# A nanobody against Marichromatium Cas2

The binder covers a helix and a neighbouring strand on its target, the CRISPR-associated endoribonuclease Cas2 from Marichromatium. This surface mixes hydrophobic side chains, charged groups and exposed backbone.

Target sequence: MARKQLFLLAYDIADDGRRNRVHREATDLGIALQYSVFLIPATVAEIDRFVVLIGGIIDQRADDIRVYPLPSRLEVWRRGRQSLPAGMALEMDGPLGDAVSRLVGNRELD

Starting nanobody sequence: QVQLVESGGGSVQAGGSLRLSCAASGSTSSIYITGWYRQAPGKQRELVAAINTGGRTNYADFVKGRFTISRDNAKNTVYLQMNSLKPEDTAVYYCKAIERDGYVYGELRFYWGQGTQVTVSS

Here is the predicted structure of the unmutated complex.
């Protein structure tokens, strides 16, 4: 059985149209931490499929895409009023929120 | 740099077959995924099929088993066997290679071929 891990996706996309399309694909797979920064609970095969899909969208001369695997013992720290940057709202309910929670564990701090 | 050269396009009747080739040259050791994409007039470019260095494949849903992607590592070439072609498969087909920096992902770099025309007549 393929094992899920956490990946950090960050992108800087110059065109609004391309950026919206990449954002939609990212939202299907993960949870936004900031605008254009996502946590993606995925197997390697799933992240590779994502990379292949966005490869049809981006302009390599103008756009920057970065993907990093996160450590298996990731601890998540939250400080302050537990708010996200303006324009970003996280939904931790549902299948994606459940997958992230299982990978992170219950180690949230204020 | 990586250069990609597509070949094998052309005109066929519906139900026919074509085999596309994508030959890679240059600094190819960092390529980890090679794929075929297509763009019909007035439409967005879309994935057709992709294959990684380990042989894992990804297919778009519209392929429905009609196309097969494969690779020949000795020739640095990726193939797309296209069977049971339909008029809606008419498009320019582009090969794209995806390079990653180092052993983990990091920054992703993409290279395109010039494209090859596939025309399927009804």
């Amino acid at each position: 059985m393929a094992r899920k891990q956490l990946f950090l996706l960050a992108y800087d996309i110059a065109d609004d149209g391309r950026r919206n399309r990449v954002h939609r694909e990212a939202t299907d797979l993960g949870i936004a931490l900031q605008y254009s920064v996502f946590l993606i609970p995925a197997t390697v095969a799933e992240i590779d499929r994502f990379v292949v899909l966005i490869g049809g969208i981006i302009d390599q001369r103008a756009d920057d895409i970065r993907v990093y695997p996160l450590p298996s013992r990731l601890e998540v720290w939250r400080r302050g009023r537990q708010s996200l940057p303006a324009g970003m709202a996280l939904e931790m309910d549902g299948p994606l929120g459940d997958a992230v929670s299982r990978l992170v564990g219950n180690r949230e701090l204020d | 740099q990586v250069q990609l050269v597509e070949s094998g396009g052309g005109s066929v009747q519906a139900g026919g077959s074509l085999r596309l080739s994508c030959a890679a040259s240059g600094s190819t050791s960092s390529i980890y995924i090679t794929g075929w994409y297509r763009q019909a007039p007035g439409k967005q470019r879309e994935l057709v099929a992709a294959i990684n260095t380990g042989g894992r494949t990804n297919y778009a849903d519209f392929v429905k088993g009609r196309f097969t992607i494969s690779r020949d590592n000795a020739k640095n070439t990726v193939y797309l066997q296209m069977n049971s072609l339909k008029p809606e498969d008419t498009a320019v087909y582009y090969c794209k290679a995806i390079e990653r920096d180092g052993y983990v992902y990091g920054e992703l770099r993409f290279y395109w071929g010039q494209g090859t025309q596939v025309t399927v007549s009804s």

Residues are numbered sequentially along each chain, not by an antibody scheme. All structures and outcomes here are computed predictions, not measurements. The starting design is the first running best.

## CDR2 and the target strand

Step 1 puts serine in place of the binder's Tyr59, which grazes target Arg49. Is this variant predicted to out-bind the running best?

Result: No, it ties, and Tyr59 stays. Serine makes no lasting contact, suggesting that the tyrosine contributes little.

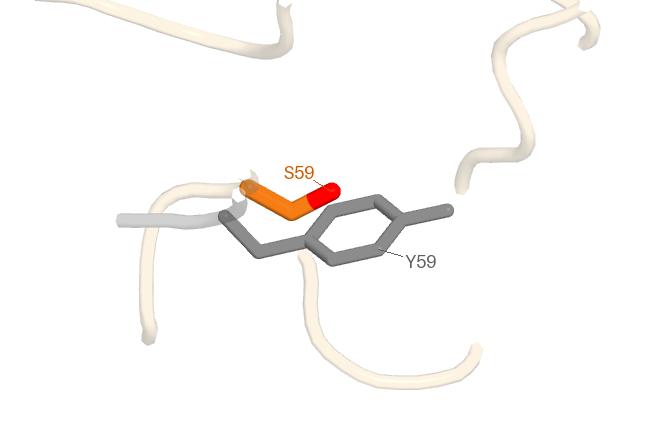
Serine in place of Tyr59, with the old side chain gray and the new orange; target residues, blue in these close-ups, are too distant to appear here. These views use one predicted model apiece and draw its polar contacts as dashes; only those that persist from model to model count as bonds in the text.

Step 2 puts arginine in place of the binder's Glu107, which forms a salt bridge with target Arg66 but sits near the like-charged Asp64. Does this affect predicted binding?

Result: It seems to: binding improves, and Arg107 is carried forward. It pairs with Asp64 and still rests against Arg66, now a like charge. Each residue has an attraction and a repulsion, so the contacts alone don't explain the gain.

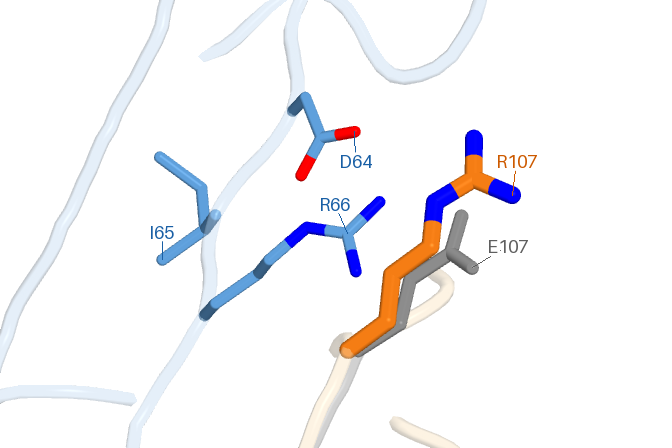
Arginine in place of Glu107, beside target Asp64, Ile65 and Arg66.

## Along the target helix

In step 3, the binder gets proline in place of Arg56, which touches target Ala45 and pairs with Asp48, and aspartate in place of Phe110, which lies against target Gly55 and Ile58. Does predicted binding go down?

Result: Yes, it drops steeply, and no reliable pose emerges. Losing the salt bridge or putting charge on a nonpolar patch could each be responsible.

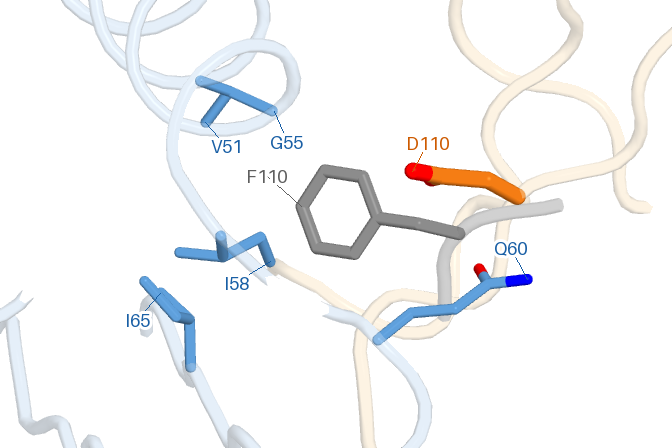
Aspartate in place of Phe110, with target Val51, Gly55, Ile58, Gln60 and Ile65.

Step 4 tries only leucine in place of the binder's Phe110, over the same Gly55 and Ile58. Would this be expected to raise or lower binding?

Result: Lower it, most likely. Leucine reaches target Gly55, Ile58 and Gln60. Binder Val104 gains contact with target Pro69, while binder Trp112 loses Gln60. A branched chain may cover this patch less well than a flat ring.

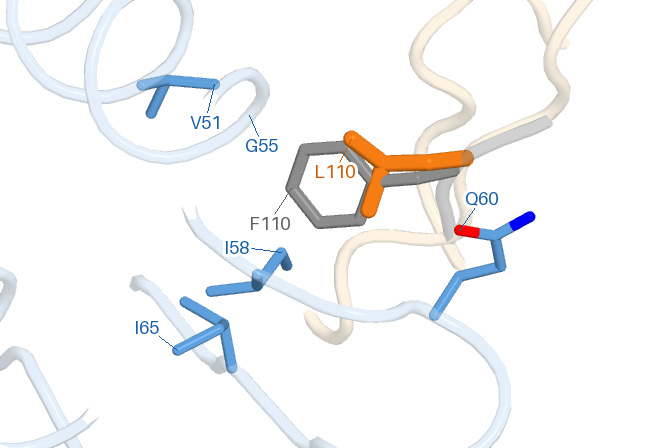
Leucine in place of Phe110, with target Gly55, Ile58 and Gln60.

Step 5 gives the binder leucine in place of Tyr32, which brushes target Asp48 and Val51, and valine in place of Phe110. Does the pair impair predicted binding?

Result: Yes, severely, and the complex cannot be modelled with confidence. Valine may be too short to cover target Gly55 and Ile58, but the two mutations cannot be judged separately.

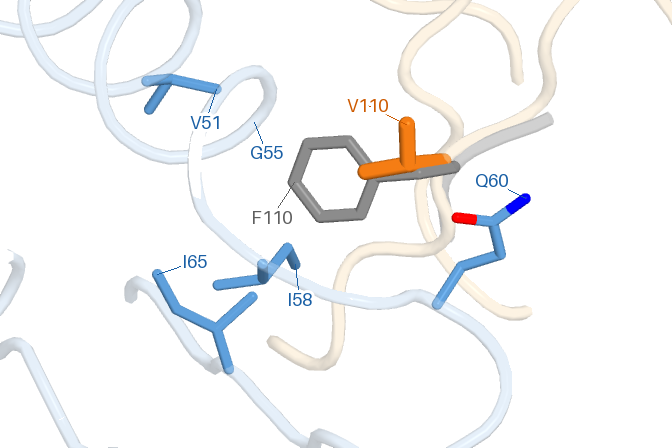
Valine in place of Phe110, with target Gly55, Ile58 and Ile65.

Step 6 puts asparagine in place of the binder's Phe110, the ring over target Gly55 and Ile58. Is the predicted effect on affinity enhancing, neutral or detrimental?

Result: Strongly detrimental, with no dependable pose. This mutation stands alone, and its larger cost compared with leucine suggests that the site needs hydrophobic bulk.

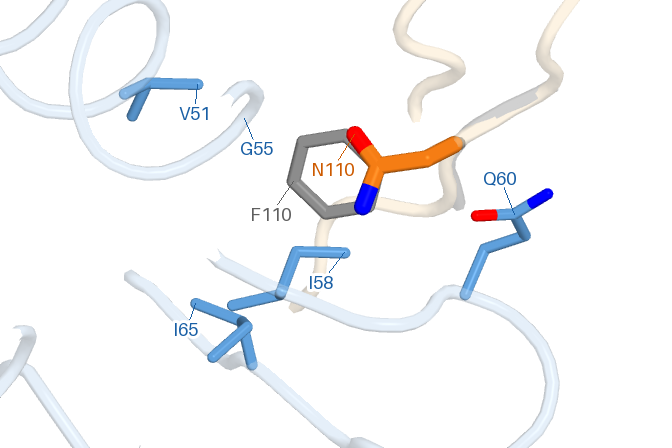
Asparagine in place of Phe110, laid onto the earlier design's pose near target Gly55, Ile58 and Ile65.

Step 7 puts serine in place of the binder's Ile33, a CDR1 residue resting on target Asp48 and Val52. Can this variant beat the running best in predicted binding?

Result: No, it falls far short, and its placement is uncertain. Small, polar serine probably leaves Val52 poorly covered.

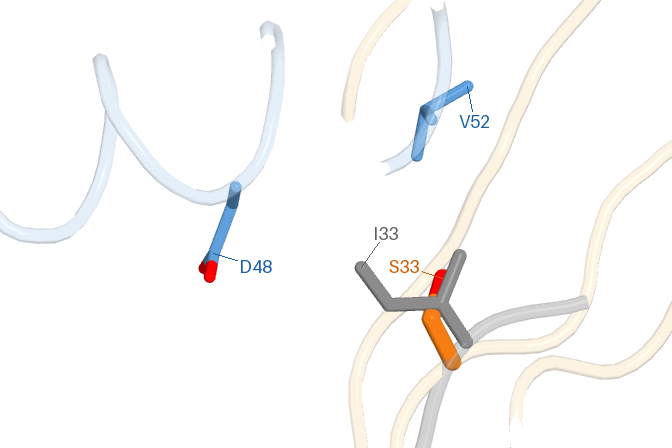
Serine in place of Ile33, with target Asp48 and Val52.

## Where CDR3 meets the strand

Step 8 puts tyrosine in place of the binder's Leu108, which touches target Val51 and Ile65 and shares a backbone hydrogen bond with Ile65. Does this affect predicted binding?

Result: It seems to: binding weakens. The backbone bond survives, and the ring meets target Val51 and Val67. Binder Tyr105 loses target Phe7, Ile47 and Asp48, while binder Tyr32 picks up Asp48. The larger side chain may crowd the loop.

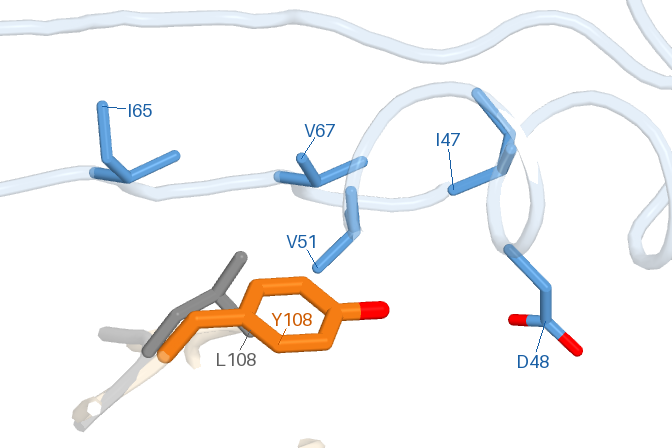
Tyrosine in place of Leu108, with target Val51, Ile65 and Val67.

Step 9 puts tyrosine in place of the binder's Gly106, whose backbone hydrogen-bonds to that of target Val67. Does modelled binding go down?

Result: Yes, it drops. The bond remains and the ring contacts target Val51 and Val67, but binder Tyr105 again loses Phe7, Ile47 and Asp48. New bonds from binder Tyr32 and Asn52 to Asp48 apparently don't compensate. There may be little room for a side chain here.

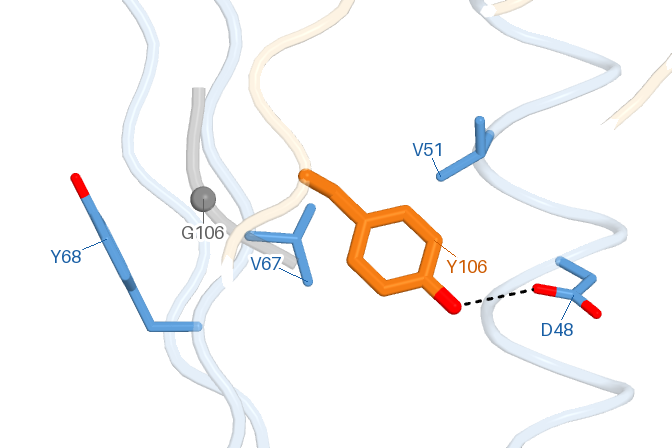
Tyrosine in place of Gly106, with target Asp48, Val51, Val67 and Tyr68.

Step 10 puts histidine in place of the binder's Tyr105, which nestles against target Phe7, Ile47 and Val67 and hydrogen-bonds to Asp48. Should binding be expected to rise or fall?

Result: Neither; it would likely stay about the same, so Tyr105 remains. Histidine only skims target Arg66 and Tyr68. The contacts don't explain the tie, though they caution against blaming the previous two outcomes wholly on Tyr105.

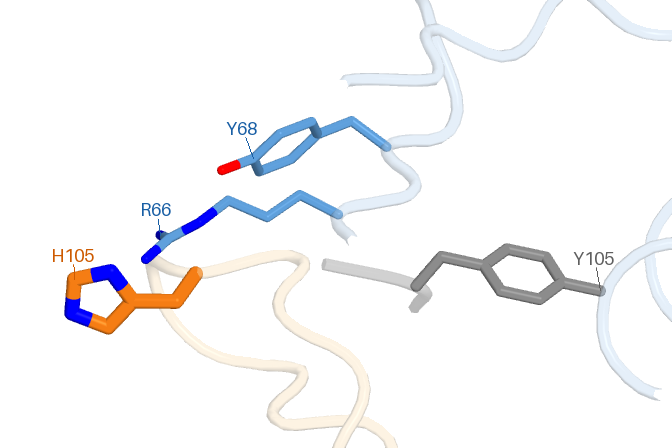
Histidine in place of Tyr105, with the old binder laid onto the new pose near target Arg66 and Tyr68.

## CDR2 and CDR3 across the helix and strand

Step 11 gives the binder isoleucine in place of Asn58, which grazes target Arg49, and glutamate in place of Tyr103, which has no stable contact. Does the pair impair predicted binding?

Result: No, it improves binding, and both mutations are carried forward. Binder Ile58 settles against Arg49, perhaps using the nonpolar stretch of that side chain, while Glu103 only brushes target Pro69. Neither can be credited alone.

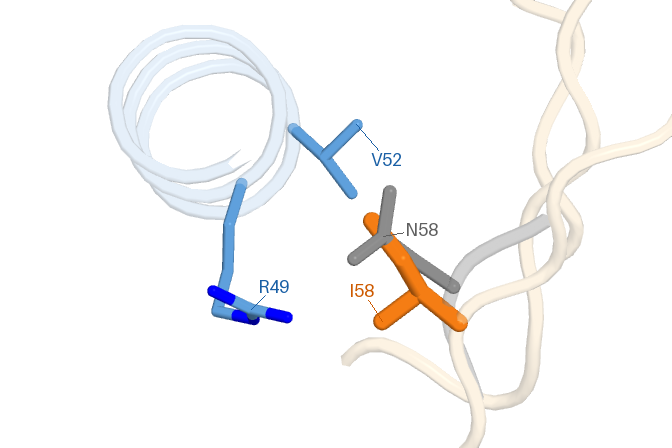
Isoleucine in place of Asn58, with target Arg49 and Val52.

Step 12 puts glutamate in place of the binder's Gly106, the backbone partner of target Val67. Is the predicted effect enhancing, neutral or detrimental?

Result: Detrimental. The backbone bond disappears and glutamate only skims target Ile65, Arg66 and Tyr68, though binder Leu47 gains target Leu53. With tyrosine also costly, glycine's small size or flexibility probably matters.

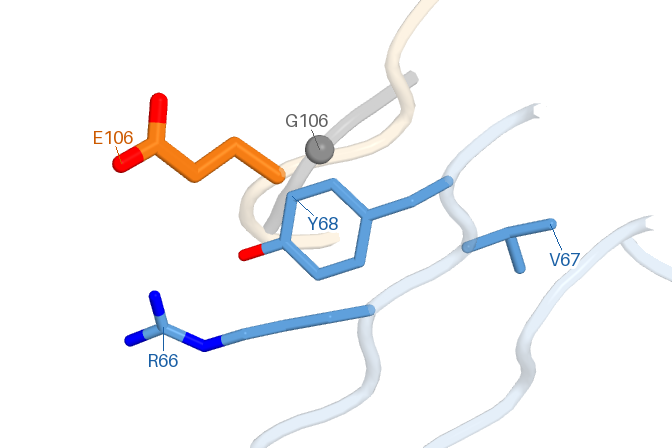
Glutamate in place of Gly106, with target Arg66, Val67 and Tyr68.

Step 13 puts serine in place of the binder's Ile98, which covers target Val51 and Val52. Is this variant expected to out-bind the running best?

Result: No, it falls short. Serine holds neither valine, and binder Lys96 loses its hydrogen bond to the backbone of target Gly55. Lost hydrophobic packing is the likely cause.

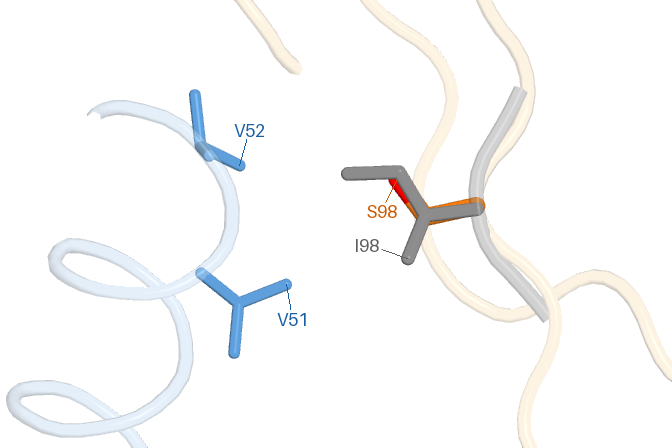
Serine in place of Ile98, with target Val51 and Val52.

Step 14 puts leucine in place of the binder's Ile98, over those same valines. Does this affect predicted binding?

Result: It doesn't appear to, and Ile98 stays. Leucine keeps Val51 but not Val52. Binder Leu47 gains target Leu53, and the backbone of binder Leu108 bonds to target Gln60. A hydrophobic side chain of similar size seems sufficient.

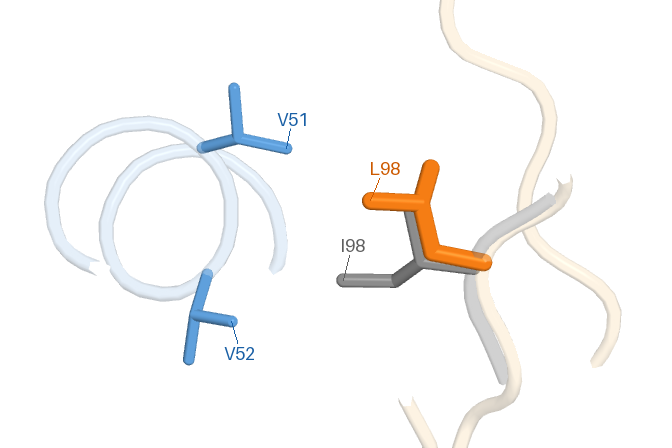
Leucine in place of Ile98, with target Val51 and Val52.

## The CDR3 tip and base

Step 15 puts aspartate in place of the binder's Val104, which leans on target Pro69. Does predicted binding go down?

Result: No, it goes up, and Asp104 is carried forward. It only lightly touches target Val67, Tyr68 and Pro69. An exposed edge may suit a polar group, but no new contact accounts for the gain.

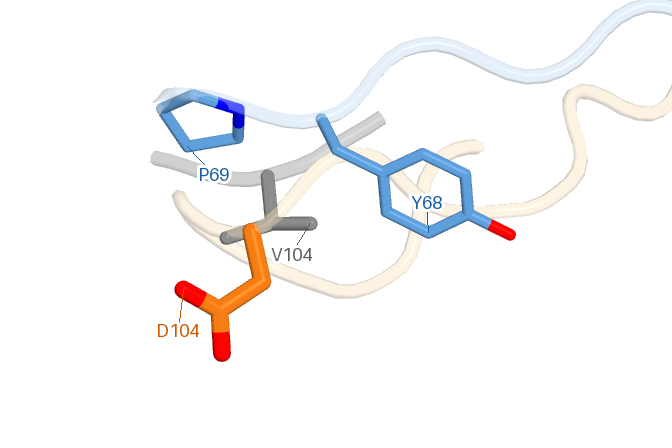
Aspartate in place of Val104, with target Tyr68 and Pro69.

Step 16 puts asparagine in place of the binder's Tyr105, which contacts target Phe7, Ile47, Val67 and Asp48. Would this be expected to raise or lower binding?

Result: Lower it, most likely. Asparagine makes no lasting contact. Since histidine tied, an aromatic ring may help here, although it was tried in an earlier running best.

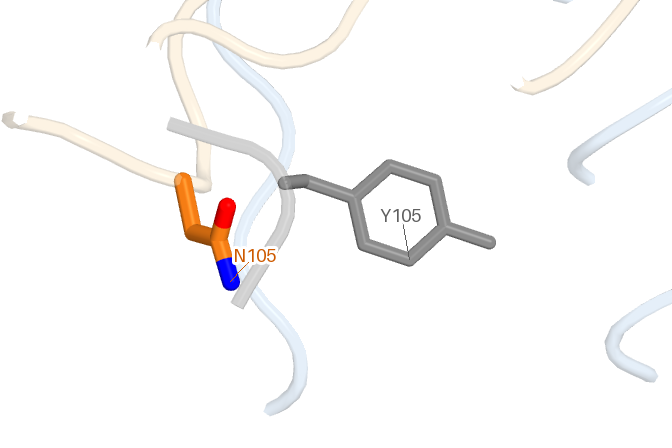
Asparagine in place of Tyr105, with the old binder laid onto the new pose and no target residue close enough to draw.

Step 17 puts arginine in place of the binder's Lys96, which touches target Gly55 and hydrogen-bonds to its backbone. Does this impair predicted binding?

Result: No; binding is left intact, and Lys96 stays. Arginine keeps both interactions and bonds to target Gln60, while binder Trp112 loses its own bond to Gln60. The exchange seems to cancel out.

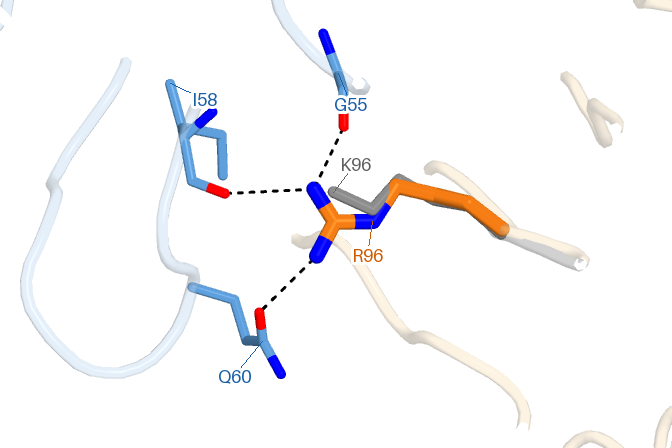
Arginine in place of Lys96, with target Gly55, Ile58 and Gln60.

## What this surface asks of a binder

The best design overall comes from step 15 and carries Ile58, Glu103, Asp104 and Arg107. It has a confidently modelled interface and is predicted to bind far better than the start.

Final sequence: QVQLVESGGGSVQAGGSLRLSCAASGSTSSIYITGWYRQAPGKQRELVAAINTGGRTIYADFVKGRFTISRDNAKNTVYLQMNSLKPEDTAVYYCKAIERDGEDYGRLRFYWGQGTQVTVSS

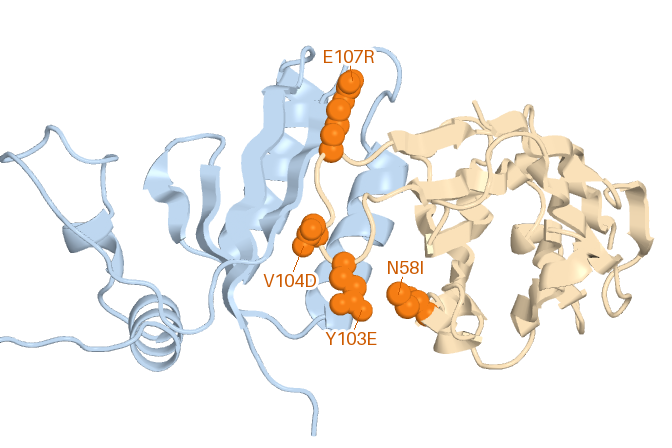
The final complex, with the target pale blue, the binder pale orange and side chains that differ from the start as orange spheres.

Along the target helix, the predictions favor hydrophobic cover: binder Ile33 on Val52, isoleucine or leucine at binder position 98 on Val51, and binder Phe110 over target Gly55 and Ile58. Lysine or arginine at binder position 96 can bond to the Gly55 backbone.

Along the strand, they favor backbone pairing from binder Gly106 and Leu108 to target Val67 and Ile65, with binder Arg107 facing target Asp64 and a ring at binder position 105. At the edges they favor binder Asp104 and, as a pair, binder Ile58 and Glu103.

The changes to avoid in the binder, by these predictions, are small polar residues at 33, 98, 105 or 110, a side chain at 106, and a bulky ring at 108.